# Designing an antibody against a Burkholderiales cupin domain protein

The target is a cupin domain protein from Burkholderiales, and the sequence shown may be one domain of it. The binding site combines β-strand surface with neighbouring loops, presenting both hydrophobic and charged side chains to an antibody Fv.

Target sequence: MTPEYKIQFEQMEWVEVGDGMRFKRFQQDELQLRLVEWDKAMVHPNWCLKGHIGYMVEGEVEIDIAGKVFNYKKGDVFVLPDGEAHKHRPKVLTEKAQFFAVEKVS

Starting design: VH: EVQLLESGGGLVQPGGSLRLSCAASGFTFSHHEMSWVRQAPGKGLEWVSAIKTDGRTTYYADSVKGRFTISRDNSKNTLYLQMNSLRDEDTAVYYCAKLEYLYSSFSFLDWGQGTLVTVSS VL: DIQMTQSPSSLSASVGDRVTITCQASQDISNDLNWYQQRPGKAPKLLIFETSFHLTGVPSRFSGSGSGTDFTFTISSLQPEDIATYYCQQNYEYPWTFGQGTKLEIK

Modelled complex:
Amino acid sequence: MTPEYKIQFEQMEWVEVGDGMRFKRFQQDELQLRLVEWDKAMVHPNWCLKGHIGYMVEGEVEIDIAGKVFNYKKGDVFVLPDGEAHKHRPKVLTEKAQFFAVEKVS
Amino acid sequence: EVQLLESGGGLVQPGGSLRLSCAASGFTFSHHEMSWVRQAPGKGLEWVSAIKTDGRTTYYADSVKGRFTISRDNSKNTLYLQMNSLRDEDTAVYYCAKLEYLYSSFSFLDWGQGTLVTVSS
Amino acid sequence: DIQMTQSPSSLSASVGDRVTITCQASQDISNDLNWYQQRPGKAPKLLIFETSFHLTGVPSRFSGSGSGTDFTFTISSLQPEDIATYYCQQNYEYPWTFGQGTKLEIK
Repeated sequence: MTPEYKIQFEQMEWVEVGDGMRFKRFQQDELQLRLVEWDKAMVHPNWCLKGHIGYMVEGEVEIDIAGKVFNYKKGDVFVLPDGEAHKHRPKVLTEKAQFFAVEKVS
Repeated sequence: EVQLLESGGGLVQPGGSLRLSCAASGFTFSHHEMSWVRQAPGKGLEWVSAIKTDGRTTYYADSVKGRFTISRDNSKNTLYLQMNSLRDEDTAVYYCAKLEYLYSSFSFLDWGQGTLVTVSS
Repeated sequence: DIQMTQSPSSLSASVGDRVTITCQASQDISNDLNWYQQRPGKAPKLLIFETSFHLTGVPSRFSGSGSGTDFTFTISSLQPEDIATYYCQQNYEYPWTFGQGTKLEIK
């Protein structure tokens, strides 16, 4: 089968999830592409241990990574490996924040 | 509106076979992983099988491995479960479920109404 | 395989009561824990995912908490329409597994 070379997120519908989250998702083979949007209602009370690599499209977030706090705004990349040593909790600082991510999915 | 409509259930003797179908509409079927979950009468939920969007990567509960085959036809928006060598303990309502990647993992977001499979002598 | 143990198996409560259901995993599953509601004669429906996030439309009286192996589902003020069986489910690794369920009834 020929892979999809061009993904047009603007032609996809948002999946409205709840708690300030929505996204668009496309999976091809073992990778998924997501356009993710959070607003200030998104609060994750626990540490996330799953790795993410993403690019900030709009807005600003703060990510607590194992006790160290980093700010990410439009144009910045976050690189979060798997595991306890890299556990993280995000906080949305603007009305909305949007990022693109490529992730392995098993 | 997401709709999942299971069919193909019925009465079958032990050792027999059935093929379940799930007709999907209201979403882009080829972009979503799919699953079968079953529930024996008066009992709890048991995950049965899952299939990735490519139709090649499949997963099975130990209780059905080697006897059941999950498949999909993305051109017909249809999920299948081929059930062979059926046993009395396979008697259950079989639900088709659409998986959604919510935050960081897959969840059973949308469910069909189920189809009853009865395995009896 | 990861076993999910729910407590209690059944429970009776009055309208307005706070209801608590627990779920214990046989190994660390991080936050990969979902809660489903199944009303009598109906298909299950997802309420809580990733331990504590509400799916759109889920009333705020439902909540989830926990991490690792010990998880809690709470109904802050029981309503008549909450009569159902509740299931926890881990999606940390295959095979995905459910708890045995908690049947909730109104006194």

Residues are numbered sequentially along each chain, not by a standard antibody scheme. All structures and binding effects described here are computed, not measured. Each round modifies the best design so far and is compared with it.

## Round 1

The first replacement is heavy-chain His31→Asn, in CDR-H1, where histidine rests against target Phe26. The variant is predicted to bind more tightly and becomes the best design so far.

Asn31 keeps the Phe26 contact and forms hydrogen bonds involving the backbone of target Arg25 and Gln27, while heavy-chain Thr53 now meets Gln27. A small amide probably suits the exposed backbone of this strand.

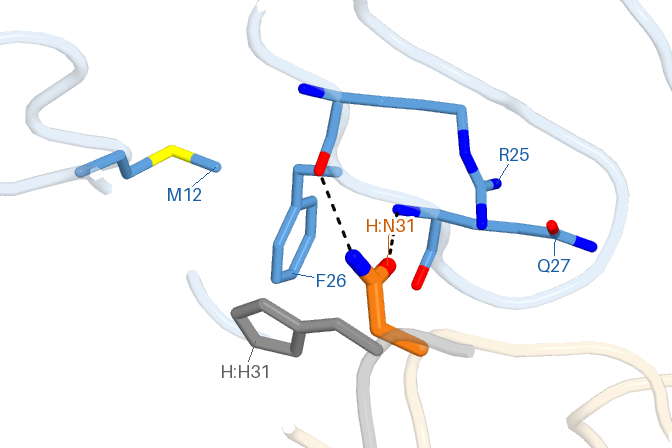
Heavy-chain His31→Asn near target Arg25, Phe26 and Gln27, with the old side chain gray, the new one orange and target residues blue. Throughout, dashed lines are the polar contacts of just the one model drawn; only those that persist from model to model count as bonds in the text.

## Round 2

Heavy-chain Glu100→Arg alters a CDR-H3 residue that lies against target Phe23 and forms a salt bridge with Arg25. Predicted binding is far weaker, so Glu100 stays.

The arginine cannot be placed with confidence. Reversing the charge likely turns attraction to Arg25 into repulsion.

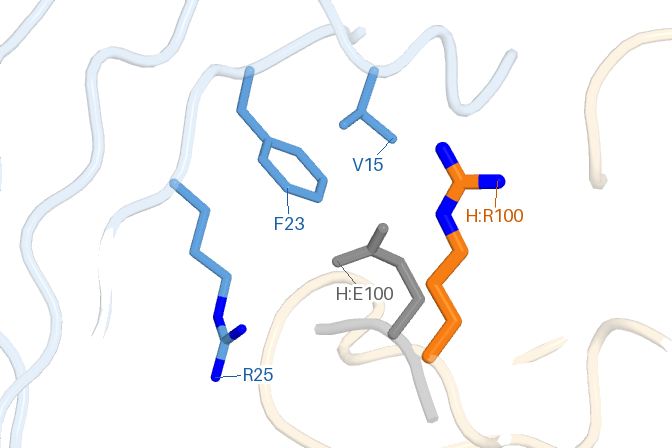
Heavy-chain Glu100→Arg beside target Phe23 and Arg25.

## Round 3

Heavy-chain Leu102→Phe/Ser104→Glu also changes CDR-H3. Leu102 contacts target Val17 and Phe23, and the Ser104 backbone hydrogen-bonds to target Lys50. The pair is predicted to bind more weakly and is dropped.

Phe102 keeps leucine's partners, whereas Glu104 trades Lys50 for contact with target Cys48 and a hydrogen bond to target His52. Losing the Lys50 bond may matter, but the two effects cannot be separated.

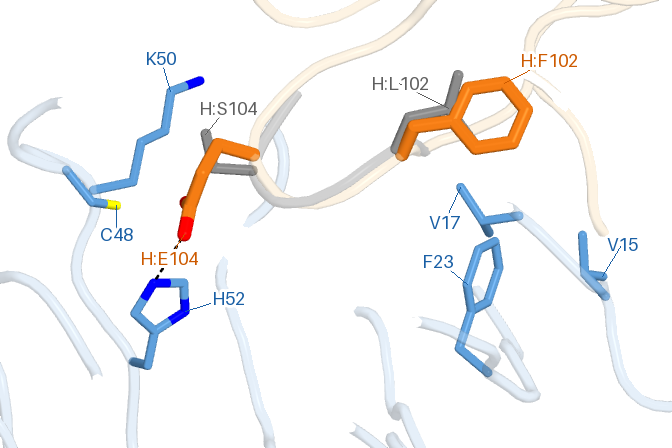
Heavy-chain Leu102→Phe/Ser104→Glu with target Val17, Phe23, Cys48, Lys50 and His52.

## Round 4

Next comes heavy-chain Lys52→Ser/Arg56→Thr, in CDR-H2. Lys52 hydrogen-bonds to the backbone of target Val105 and lies against Ser106, while Arg56 only grazes target Asp29. This design is predicted to bind far more weakly, and neither replacement is kept.

Both new side chains lack lasting target contacts, probably because they are too short. Target Arg25 also switches its salt bridge from heavy-chain Glu100 to Glu33.

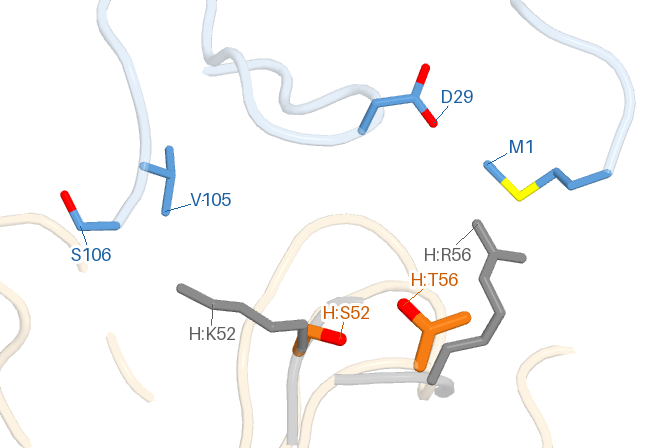
Heavy-chain Lys52→Ser/Arg56→Thr near target Asp29, Val105 and Ser106.

## Round 5

Heavy-chain Lys52→Met is combined with light-chain Phe49→Leu. The lysine holds target Val105 and Ser106, and the framework phenylalanine covers target Val17 and Met21. The combination is predicted to bind much more weakly and is discarded.

Met52 meets target Gln27 instead, and Leu49 makes no stable contact. The antibody shifts, and heavy-chain Asn31 loses its hydrogen bonds. Either replacement could be responsible.

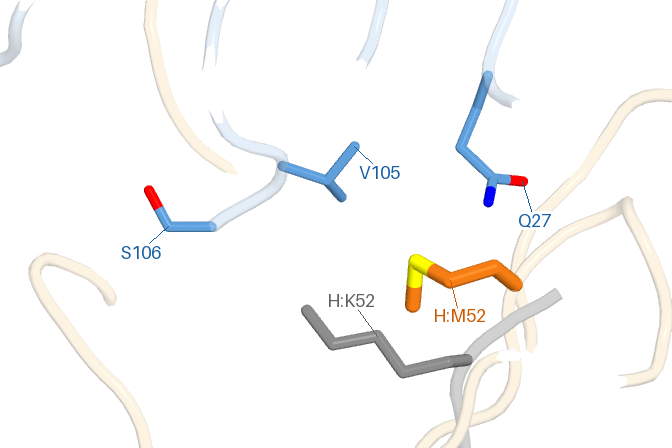
Heavy-chain Lys52→Met with target Gln27, Val105 and Ser106.

## Round 6

Heavy-chain Lys52→Leu/Phe106→Ala changes both the lysine and a CDR-H3 ring that rests on target Val105. Predicted binding weakens greatly, so both original residues remain.

Leu52 touches target Gln27 and Val105 but cannot hydrogen-bond through its side chain, and Ala106 falls out of steady contact. The antibody again shifts, breaking the hydrogen bonds of heavy-chain Asn31. Both losses may contribute.

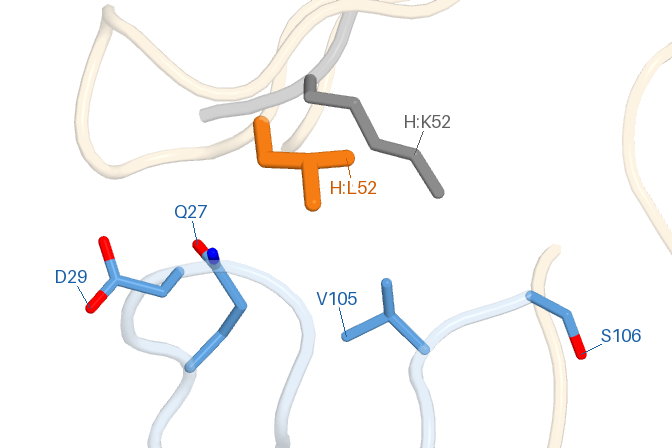
Heavy-chain Lys52→Leu near target Gln27, Val105 and Ser106.

## Round 7

Heavy-chain Lys52→Phe changes only the residue bonded to the target Val105 backbone. The variant is predicted to bind far more weakly and is set aside.

The ring contacts target Val105 and Ser106, but the hydrogen bond is gone, and Arg25 again exchanges heavy-chain Glu100 for Glu33. Every replacement tried here removes the long, positively charged hydrogen-bond donor, and this single change suggests that packing cannot substitute for it.

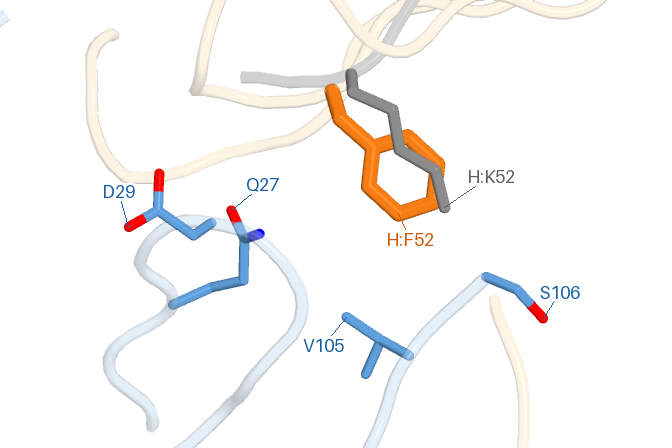
Heavy-chain Lys52→Phe beside target Val105 and Ser106.

## Round 8

Heavy-chain Thr53→Ile alters a CDR-H2 residue lying against target Gln27. Predicted binding is about the same, and threonine is retained.

Isoleucine, also β-branched, makes the same contact, suggesting that the hydroxyl contributes little at this stage.

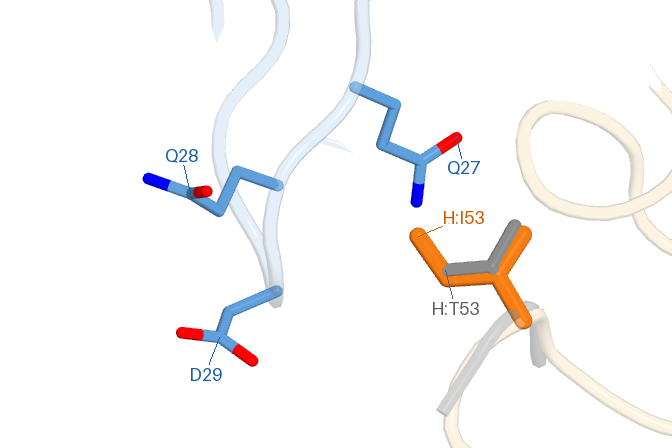
Heavy-chain Thr53→Ile near target Gln27, Gln28 and Asp29.

## Round 9

Light-chain Phe53→Asp replaces a CDR-L2 ring nestled among target Asp19, Met21, Met42 and His44. The design is predicted to bind more weakly, so Phe53 stays.

Aspartate hydrogen-bonds to His44 but abandons the other partners. It probably leaves the methionines uncovered while bringing negative charge near Asp19.

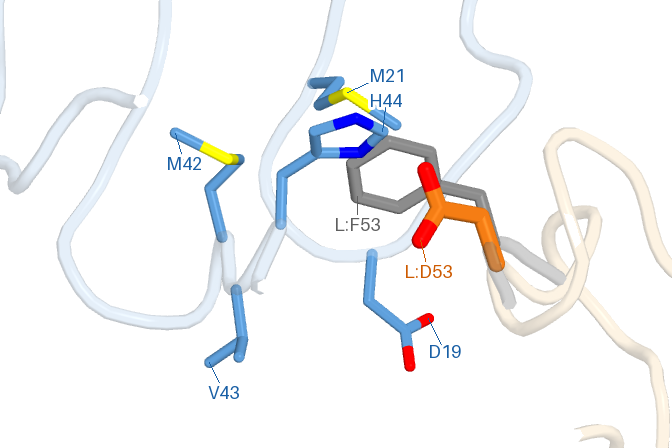
Light-chain Phe53→Asp with target Asp19, Met21, Met42 and His44.

## Round 10

Light-chain Leu55→Met changes a CDR-L2 residue that only brushes target Val17. This variant is predicted to bind more tightly and is carried forward.

Methionine touches Val17 just as lightly, so the contacts do not explain the gain.

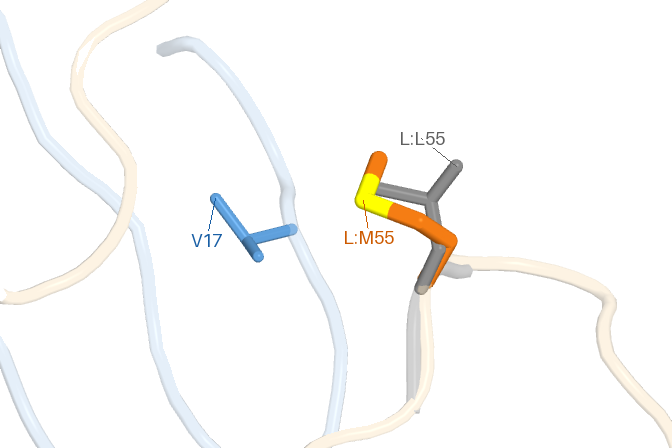
Light-chain Leu55→Met beside target Val17.

## Round 11

Heavy-chain Asp54→Ser is paired with light-chain Ser52→Phe. The CDR-H2 aspartate sits near the like-charged target Asp29, and the CDR-L2 serine scarcely reaches target Asp19 and Pro45. Together they are predicted to bind more tightly, and both enter the best design so far.

Ser54 hydrogen-bonds to Asp29 and touches target Met1, while Phe52 lies across target His44, Pro45 and Asn46. Heavy-chain Lys52 gains a hydrogen bond to the target Ser106 backbone. Relieved repulsion and added packing are both plausible causes, but neither is tested alone.

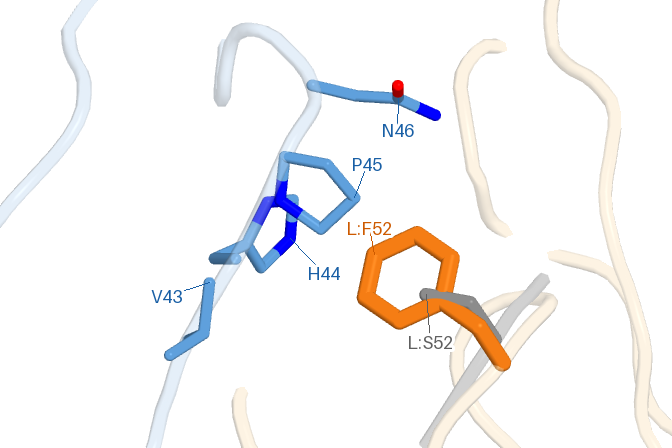
Light-chain Ser52→Phe beside target His44, Pro45 and Asn46.

## Round 12

Heavy-chain Tyr103→Trp enlarges a CDR-H3 ring that now contacts target Trp38, His44 and Cys48. Predicted binding is essentially unchanged, and tyrosine remains.

Tryptophan keeps those partners and adds target Met21, Met42 and Pro90. The pocket apparently accepts a larger ring without rewarding it.

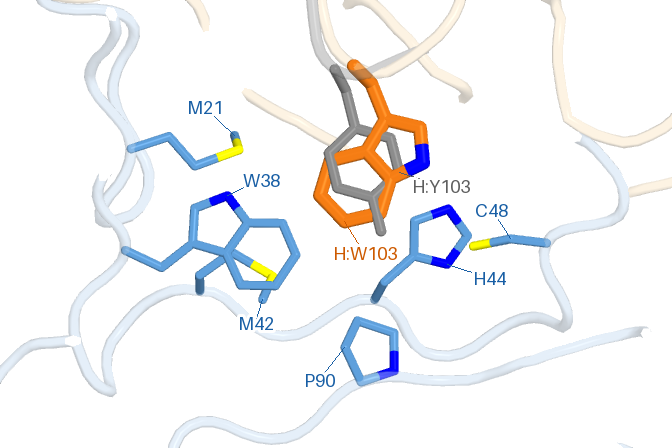
Heavy-chain Tyr103→Trp among target Met21, Trp38, Met42, His44, Cys48 and Pro90.

## Round 13

Heavy-chain Tyr103→Val puts a small aliphatic residue in place of the same ring. The variant is predicted to bind far more weakly and is not kept.

Valine touches target Met21 and bonds to Arg34 through its backbone, but loses Trp38, His44 and Cys48. Together with the tryptophan result, this suggests that the pocket needs aromatic bulk.

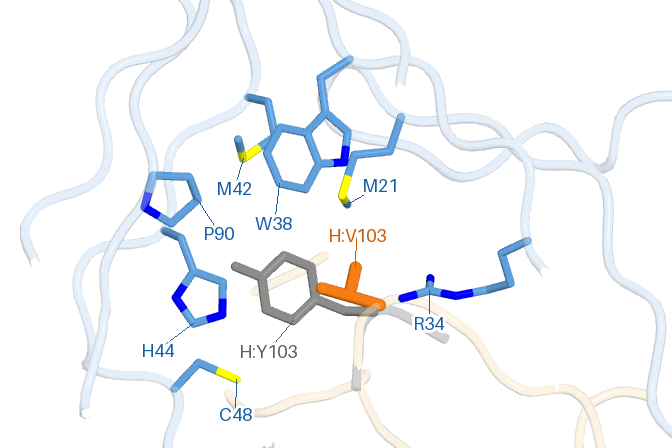
Heavy-chain Tyr103→Val with target Met21, Arg34, Trp38, His44 and Cys48.

## Round 14

Light-chain Asn31→Tyr alters a CDR-L1 residue that hydrogen-bonds to target Asn46 and the Trp47 backbone. Weaker binding is predicted, so asparagine stays.

Tyrosine still touches Asn46 but makes neither bond, and light-chain Glu50 loses its hold on target His44. The compact amide likely fits this loop better.

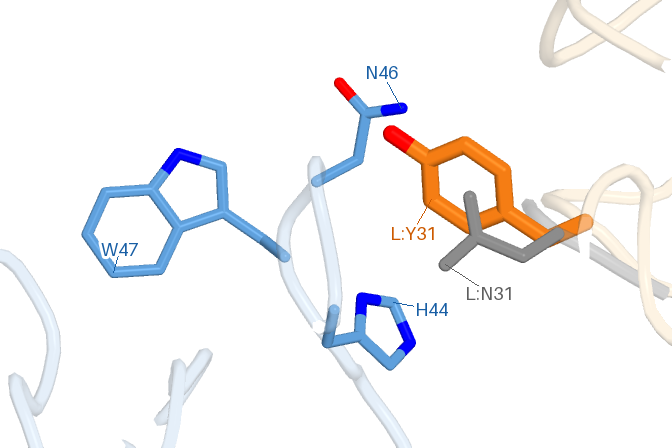
Light-chain Asn31→Tyr near target His44, Asn46 and Trp47.

## Round 15

Heavy-chain Tyr101→Ser removes a CDR-H3 ring lying against target Arg25, Gln32 and Arg34. The design is predicted to bind more weakly, and Tyr101 is retained.

Serine still touches Arg25 and hydrogen-bonds to Gln32 and Arg34, but heavy-chain Tyr103 loses contact with target Trp38. The new bonds apparently cannot replace a broad ring against these long side chains.

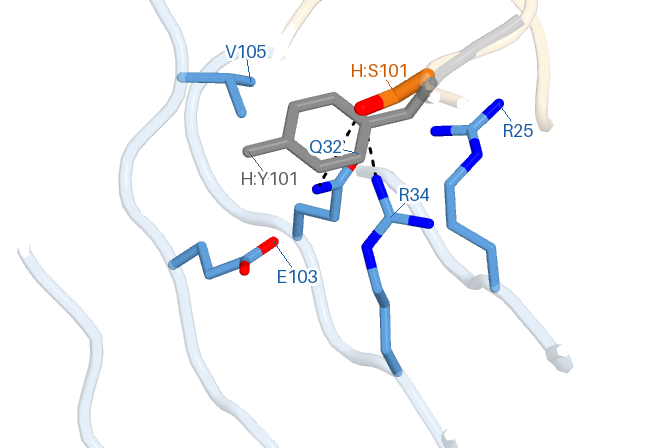
Heavy-chain Tyr101→Ser with target Arg25, Gln32 and Arg34.

## The resulting design

The overall best design, from round 11, carries heavy-chain His31→Asn/Asp54→Ser and light-chain Ser52→Phe/Leu55→Met. It is predicted to bind far more tightly than the starting design, with a confidently modelled interface.

Final design: VH: EVQLLESGGGLVQPGGSLRLSCAASGFTFSNHEMSWVRQAPGKGLEWVSAIKTSGRTTYYADSVKGRFTISRDNSKNTLYLQMNSLRDEDTAVYYCAKLEYLYSSFSFLDWGQGTLVTVSS VL: DIQMTQSPSSLSASVGDRVTITCQASQDISNDLNWYQQRPGKAPKLLIFETFFHMTGVPSRFSGSGSGTDFTFTISSLQPEDIATYYCQQNYEYPWTFGQGTKLEIK

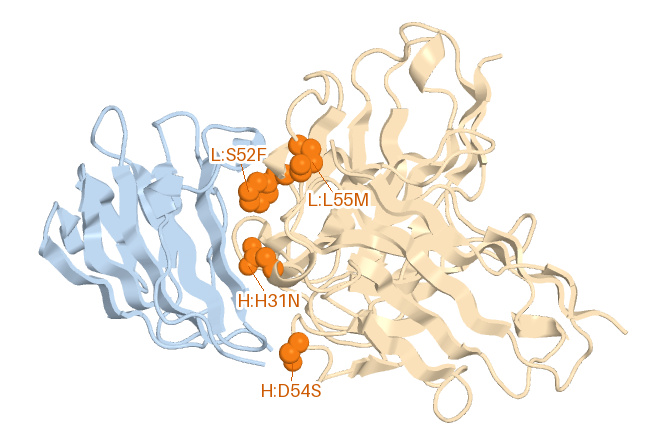
The final complex, with the target pale blue, the antibody pale orange and side chains that differ from the start as orange spheres.

## What this target wants from a binder

The predictions favor aromatic rings at heavy-chain 101, against target Arg25 and Arg34; at heavy-chain 103, beside target Trp38 and His44; and at light-chain 53, over target Met21 and Met42. They favor heavy-chain Glu100 opposite target Arg25, and heavy-chain Lys52 reaching the backbone of target Val105 and Ser106. Asparagine is preferred at position 31 of both chains, where it bonds to target backbone.

Heavy-chain Ser54 beside target Asp29 and light-chain Phe52 over target Pro45 are favored as a pair, and light-chain Met55 is favored for no evident reason. The predictions argue against shrinking the key rings, placing positive charge opposite target Arg25, or trading well-placed hydrogen bonds for bulk.